# Minibinder design against an alphaproteobacterial serine/threonine protein phosphatase

Target sequence: MDDGSLRIRDAILTHPGKVRSDNEDHVLARPEEGLWAVADGMGGHANGKWSSRTIVNALEAATLPADFAAASSAAAAAVHKANERIWLKAGGQPMGSTVVVLLLRERRFAVFWAGDSRCYLLRGGKLYQLTVDHSQVQEMVASGRLTAEEAENHPMAHVLSRAVGVGPQLELDAVSDEAKVGDVFLVCSDGLTRVIPDDELATILANGNPGAAVDSLVATCLERGAPDNVSVAVVACDETTLLALA

Starting binder: RRRFSDEALDIFFNNSDEFYELYAKMPDEDGEEVELRFMRVLQEVPPDDPEAFERALRDFLEELRR

Co-folded model of the target and the binder:
Amino acid sequence: MDDGSLRIRDAILTHPGKVRSDNEDHVLARPEEGLWAVADGMGGHANGKWSSRTIVNALEAATLPADFAAASSAAAAAVHKANERIWLKAGGQPMGSTVVVLLLRERRFAVFWAGDSRCYLLRGGKLYQLTVDHSQVQEMVASGRLTAEEAENHPMAHVLSRAVGVGPQLELDAVSDEAKVGDVFLVCSDGLTRVIPDDELATILANGNPGAAVDSLVATCLERGAPDNVSVAVVACDETTLLALA
Amino acid sequence: RRRFSDEALDIFFNNSDEFYELYAKMPDEDGEEVELRFMRVLQEVPPDDPEAFERALRDFLEELRR
Repeated sequence: MDDGSLRIRDAILTHPGKVRSDNEDHVLARPEEGLWAVADGMGGHANGKWSSRTIVNALEAATLPADFAAASSAAAAAVHKANERIWLKAGGQPMGSTVVVLLLRERRFAVFWAGDSRCYLLRGGKLYQLTVDHSQVQEMVASGRLTAEEAENHPMAHVLSRAVGVGPQLELDAVSDEAKVGDVFLVCSDGLTRVIPDDELATILANGNPGAAVDSLVATCLERGAPDNVSVAVVACDETTLLALA
Repeated sequence: RRRFSDEALDIFFNNSDEFYELYAKMPDEDGEEVELRFMRVLQEVPPDDPEAFERALRDFLEELRR
């Protein structure tokens, strides 16, 4: 029976990798608010780091109402505010960041994003990518000019079509649906997904322990050379256990 | 909801090999800068205007060649 509250367990980890000297990713966990985010900063001279931090700071400072729709709107508004700050700070300089946000409230989830950082859902043993990368090749897939398979190996697979801070207005894509007992969410930057294929992600997430999962994901990236910053958040939904003896 | 028309996407697709060749030879940090600059250029292109898109893309590629 799926009428009980969800017990949330979570873990986050971020690592600069083995090649980059700086970590320009930022990760946020606000488990009491049901909010997680990953932002992957872009731009030299610390501009990427500033951009991703600005997003996380705005989400951290956001006051989230209890209502799911209002909380979703407040979180999205925080990202839009960050977009304005980065755009104005840039003054024409190349800087920006991806973002992916997970909100869990009232047995529902919302995911919104800009760029190629991702959120996945593991449910019933199957891994679903909830986000669609904002990349040039993905636009070609959506229009029928490339197959999904052709896009995967395309030389331009990593060229973004959308990011936070690159224009005065930001369009965030969003999905929402019911959250269920047994769900596991993975929120991550592309330093993970460029190294670990989906079937291995599913296997690692299936152990049901967020702490062990983030450790294993990052360790696997490091074993394989971790050429980029890697950031992960794993969020598991359990059935609430009541210990009230009447 | 797509930012650009089918015609603009055709123009980008047909010129993507050149963009890839210029992009792939850059150090990672320069490549990110190029991506950001391209996205900013495209923000100023009117939606559903393939001629404006083509001009912006060709001007950008010429700038990258120096």

All structures and binding effects described here were computed, not measured.

## 1. D to N at position 6

What D to N at position 6 produced was weaker predicted binding. In the binder's first helix, D6 had held target R145 through a salt bridge and a backbone hydrogen bond, whereas neutral N6 only grazed it. Binder L9 also lost R145, and binder E35 lost its hydrogen bond to the target's L160 backbone. The negative charge probably helped anchor this helix, and D6 was kept.

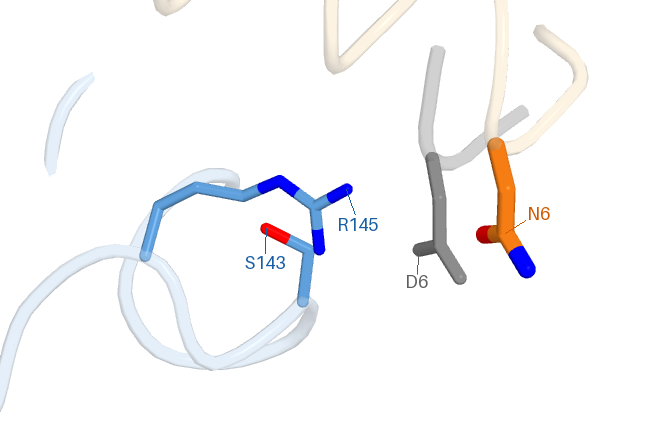
D to N at position 6 beside target S143 and R145, with the old side chain gray, the new one orange and target residues blue. These views use one predicted model apiece and draw its polar contacts as dashes; only those that persist from model to model count as bonds in the text.

## 2. R to T at position 40

For the variant with R to T at position 40, predicted affinity fell sharply. From the binder's second helix, R40 had lain against target W87, G92 and V166. The variant could not be placed reliably on the target. Short, branched threonine presumably lacked the reach to cover that patch, so R40 stayed.

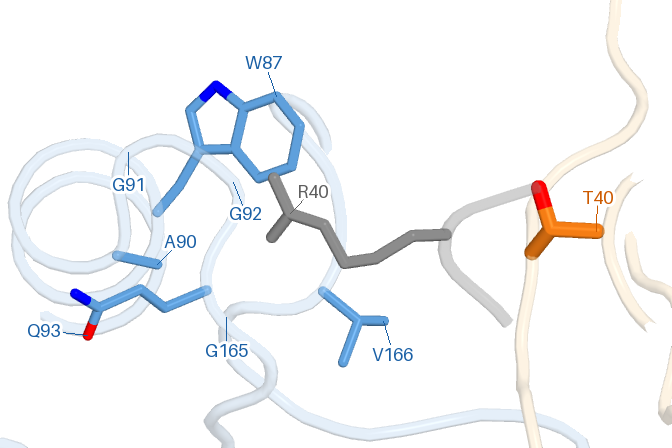
R to T at position 40, overlaid on the earlier pose near target W87, G92 and V166.

## 3. E to K at position 33, L to R at position 42

Together, E to K at position 33 and L to R at position 42 greatly reduced predicted binding. In the second helix, E33 had rested on target P94, while L42 had only brushed target Q136. No dependable complex emerged to show which substitution did the harm, and both were dropped.

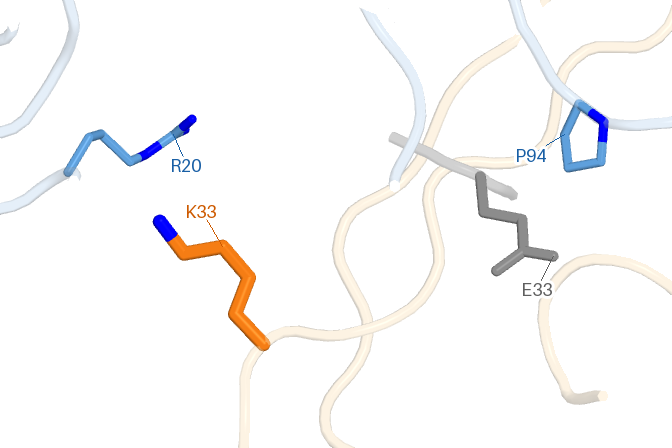
E to K at position 33, overlaid on the earlier pose near target R20 and P94.

## 4. E to R at position 7, L to F at position 36

Predicted affinity after E to R at position 7 and L to F at position 36 stood far below that of the working design. Binder E7 had been at the fringe of target R145, and binder L36 had nestled among target M42, P94 and M95. The variant's pose was uncertain. Charge repulsion at the first site or crowding at the second could have been responsible, and neither change was kept.

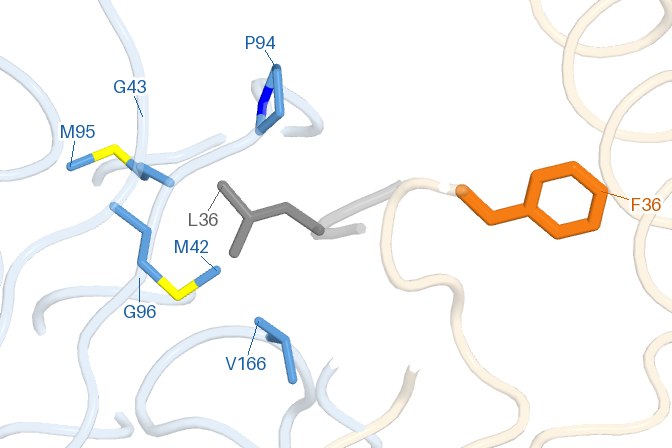
L to F at position 36, overlaid on the earlier pose near target M42, P94 and M95.

## 5. R to L at position 2, Y to H at position 23

Following R to L at position 2 and Y to H at position 23, the modelled complex showed severely impaired binding and no well-defined pose. Binder R2 had made no lasting target contact, but binder Y23 had covered target V159. A smaller, more polar ring may have suited that valine poorly, although the substitutions were not separated. Both were discarded.

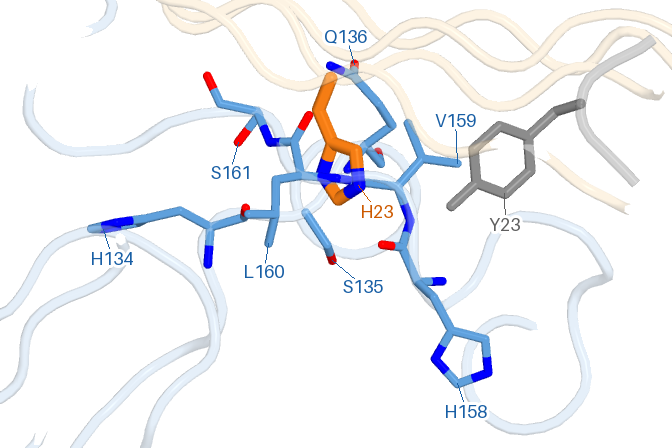
Y to H at position 23, overlaid on the earlier pose near target H158, V159 and L160.

## 6. D to R at position 28

The variant with D to R at position 28 was predicted to gain affinity. In the second helix, D28 had formed a salt bridge with target R20. The longer arginine instead lay against target D228 and paired with its charge. That contact apparently outweighed both the lost bridge and the nearby positive charges of target R20 and R194. This became the working design.

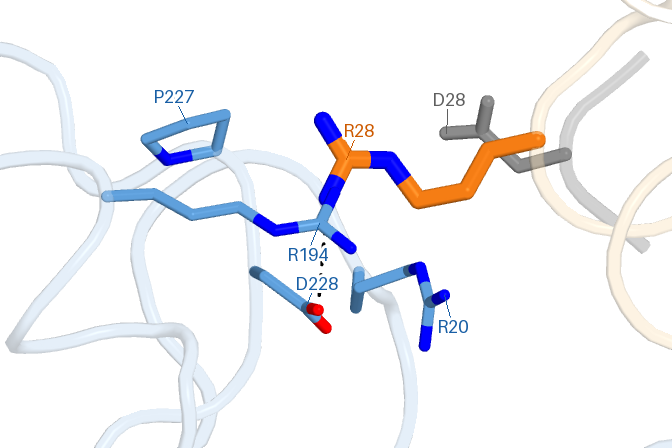
D to R at position 28 among target R20, R194, P227 and D228.

## 7. E to W at position 32, E to I at position 35

What E to W at position 32 and E to I at position 35 produced was much weaker predicted binding. Binder E32 had bridged to target R20, despite lying near target E24. Binder E35 had touched target M42 and V159 and hydrogen-bonded to the L160 backbone. Neither hydrophobic replacement could reproduce those polar interactions, which may explain why no credible pose was found. Both glutamates were retained.

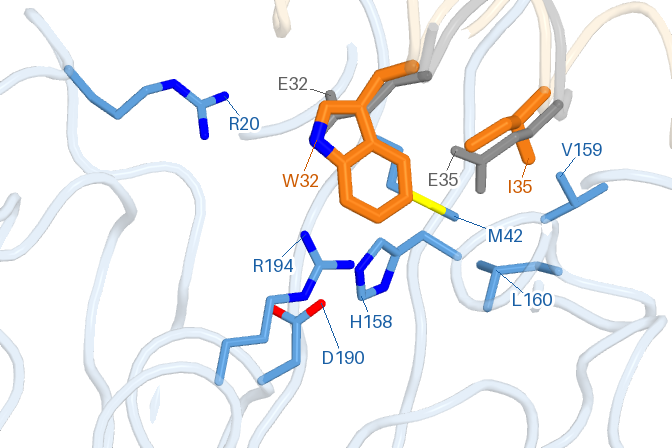
E to W at position 32 and E to I at position 35 near target R20, M42, V159 and L160.

## 8. D to P at position 17

With D to P at position 17, predicted affinity fell relative to the working design. Neither residue made a stable target contact, but binder E35 lost its contact with target M42. Proline lacks the backbone NH that a helix needs, so distortion of the first helix was a plausible cause. The substitution was rejected.

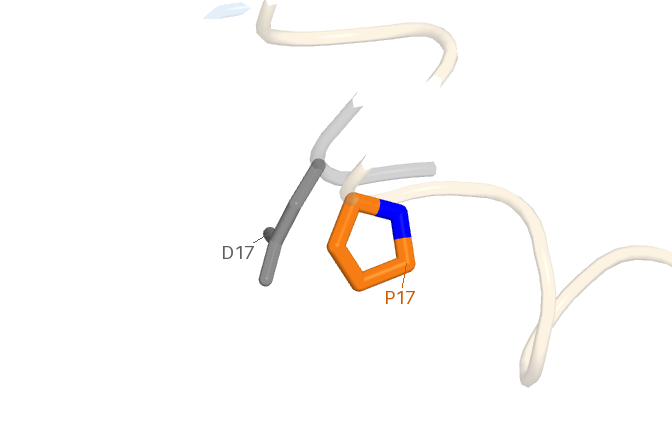
D to P at position 17, with no target residue close enough to be drawn.

## 9. Y to G at position 20

What Y to G at position 20 did to predicted binding was improve it. Binder Y20 had leaned on target P155 and M156, which glycine scarcely reached. Meanwhile, binder S16 gained a contact with target M140 and binder L9 lost one. Removing the ring may have let the first helix settle differently, though the contacts did not clearly explain the gain. G20 was carried forward.

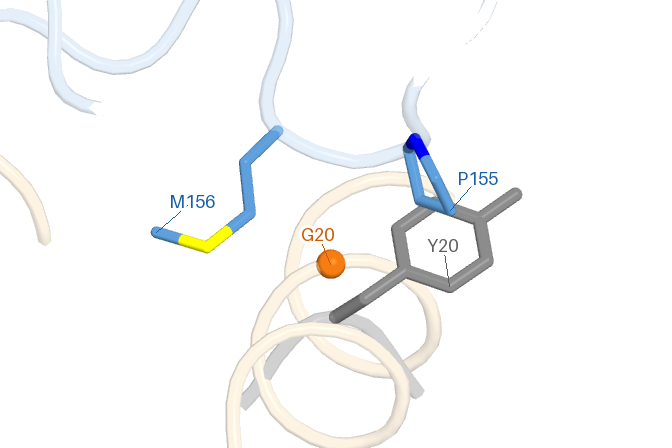
Y to G at position 20 beside target P155 and M156.

## 10. L to Q at position 9, R to V at position 40

After L to Q at position 9 and R to V at position 40, computed affinity stood far below that of the working design. Binder L9 had rested against target R145, and binder R40 against target W87. The variant had no reliable placement. Round 2 made the short, branched residue at position 40 the likelier cause, but this pair could not prove it. The working design was unchanged.

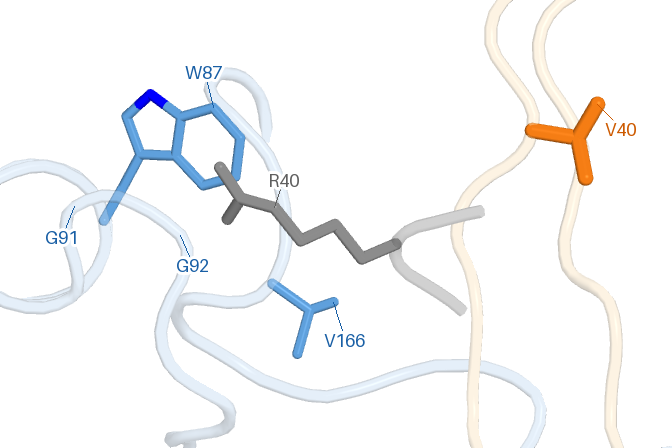
R to V at position 40, overlaid on the earlier pose near target W87, G92 and V166.

## 11. D to I at position 17, A to Q at position 24

Following D to I at position 17 and A to Q at position 24, the complex showed improved predicted binding. Binder D17 had only skimmed target H154, whereas I17 lay against both H154 and P155. Binder A24 had made no consistent contact, but Q24 reached target P155 and hydrogen-bonded to its backbone. Binder E21 also gained contact with P155. Fuller coverage of this target loop probably helped, and the substitutions were adopted together, their separate shares unknown.

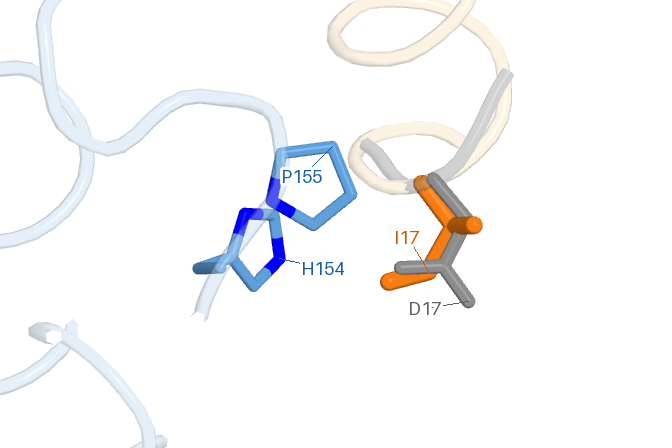
D to I at position 17 beside target H154 and P155.

## 12. R to M at position 1, L to Q at position 9, M to I at position 39

The variant with R to M at position 1, L to Q at position 9 and M to I at position 39 was predicted to gain affinity. Binder R1 had hardly touched target E171, while M1 met target E139 and made a backbone hydrogen bond there. Binder Q9 preserved leucine's contact with target R145 and added a hydrogen bond. Binder I39 kept methionine's contacts with target L160, S161, R162 and V166 but gave up A163. Binder R40 also gained a hydrogen bond to the target's G92 backbone.

All three substitutions were carried forward, with none individually credited. The tolerance of Q9 here further implicated V40 in round 10.

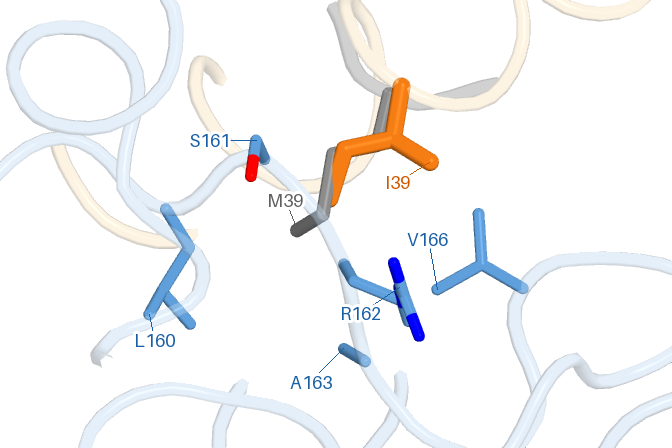
M to I at position 39 beside target L160, S161, R162, A163 and V166.

## 13. Y to L at position 23, E to Q at position 32, L to Q at position 42

What Y to L at position 23, E to Q at position 32 and L to Q at position 42 produced was far weaker predicted binding, without a trustworthy pose. Binder Y23 had contacted target V159. Binder E32 had bridged to target R20, touched M42 and hydrogen-bonded to the G43 backbone, and neutral glutamine could not supply that bridge. Binder L42 had no persistent target contact. The cause could not be assigned, and all three were dropped.

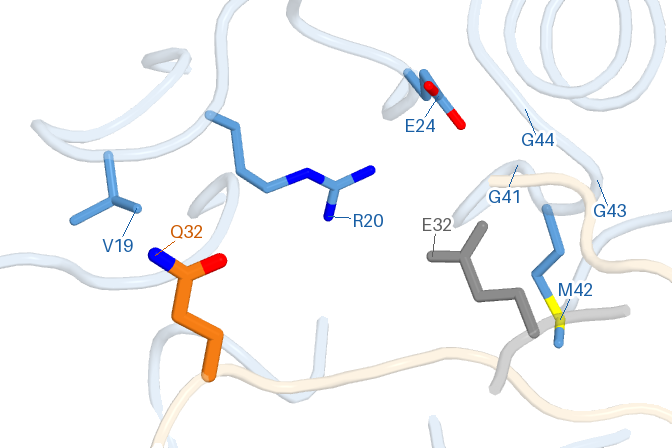
E to Q at position 32, overlaid on the earlier pose near target R20, E24, M42 and G43.

## 14. A to E at position 52

For the variant with A to E at position 52, predicted affinity stayed about level. This third-helix position had no regular target contact with either side chain. Binder Y23 picked up a contact with target H158, to no evident benefit, and the working design kept A52.

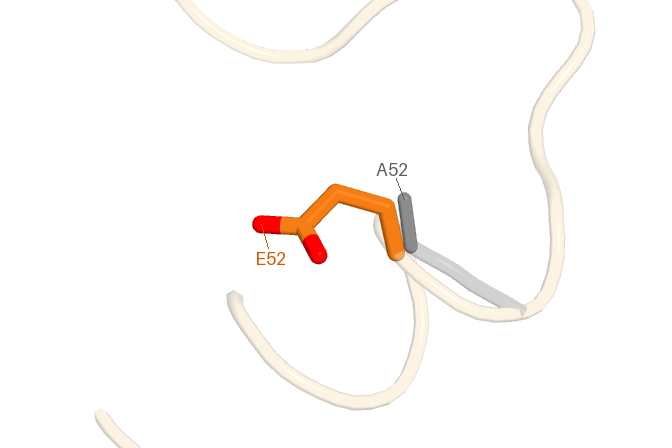
A to E at position 52, with no target residue near enough to be shown.

## 15. E to H at position 35

What E to H at position 35 did to predicted binding was reduce it greatly. Binder E35 had lain against target M42, V159 and L160, and histidine kept only the last two. Binder E32 also lost its hydrogen bond to the target's G43 backbone. The rigid ring may have fitted poorly and disturbed its neighbor, so E35 stayed.

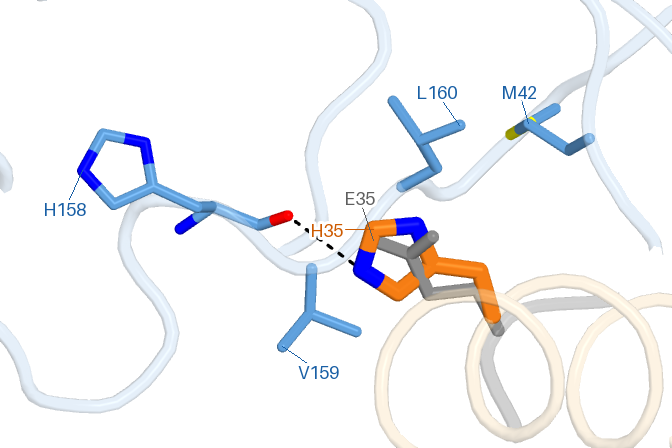
E to H at position 35 among target M42, H158, V159 and L160.

## 16. L to Q at position 42

Predicted affinity after L to Q at position 42 stood far below that of the working design, and the pose was unresolved. Binder L42 had no sustained target contact, so the contacts offered no explanation. The leucine may have supported the binder's own hydrophobic core, and it was retained. Its replacement could also have been enough to cause the losses in rounds 3 and 13.

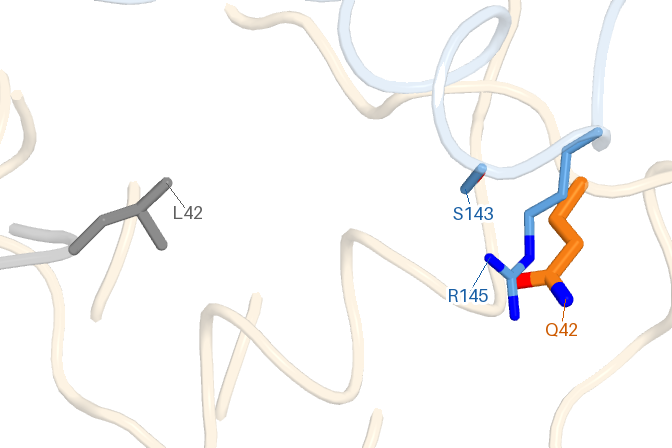
L to Q at position 42, overlaid on the earlier pose near target S143 and R145.

## 17. E to Q at position 35

Following E to Q at position 35, the complex showed essentially unchanged predicted binding. Binder Q35 gave up glutamate's contacts with target M42 and V159, but stayed against L160 and hydrogen-bonded to its backbone. This suggested that neither the charge nor the M42 contact was essential, and that histidine's shape had been the problem in round 15. The working design kept E35.

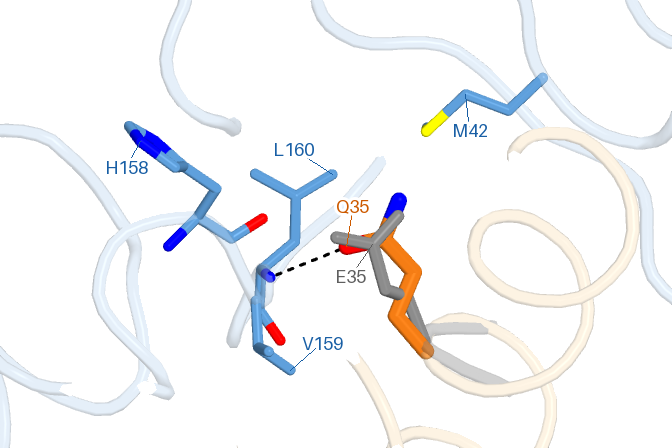
E to Q at position 35 among target M42, H158, V159 and L160.

## The final design and what the target wants

The best design came from round 12, with a confidently modelled interface and far better predicted binding than the start. It carried the substitutions that gave M1, Q9, I17, G20, Q24, R28 and I39.

Final binder: MRRFSDEAQDIFFNNSIEFGELYQKMPREDGEEVELRFIRVLQEVPPDDPEAFERALRDFLEELRR

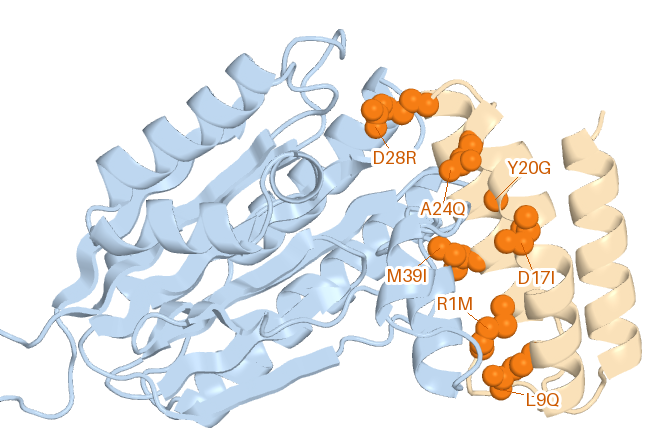
The whole final complex, with the target pale blue, the binder pale orange and side chains that differ from the start as orange spheres.

Along the binder's first helix, the predictions favored an acid at position 6, joined by D10 and Q9 around target R145. Binder F12, F13 and F19, which were never varied, covered the nonpolar surface formed by target M140, L146 and M156. Around target H154 and P155, the preferred combination was hydrophobic I17, tiny G20 and a hydrogen-bonding Q24.

Along the second helix, the predictions favored arginine at position 28 to reach target D228, a flexible glutamate or glutamine at 35 beside target L160, and a long arginine at 40 against target W87 and G92. Isoleucine or methionine at 39 fitted against the target's L160–V166 stretch. Binder Y23 on target V159, E32 on target R20, and E33 and L36 on target P94 seemed worth preserving, though they were changed only alongside other residues.

The predictions argued against neutralizing binder D6, placing proline at 17 or histidine at 35, and putting a short, branched residue at 40. They also disfavored a polar replacement for binder L42, even though it made no lasting contact with the target.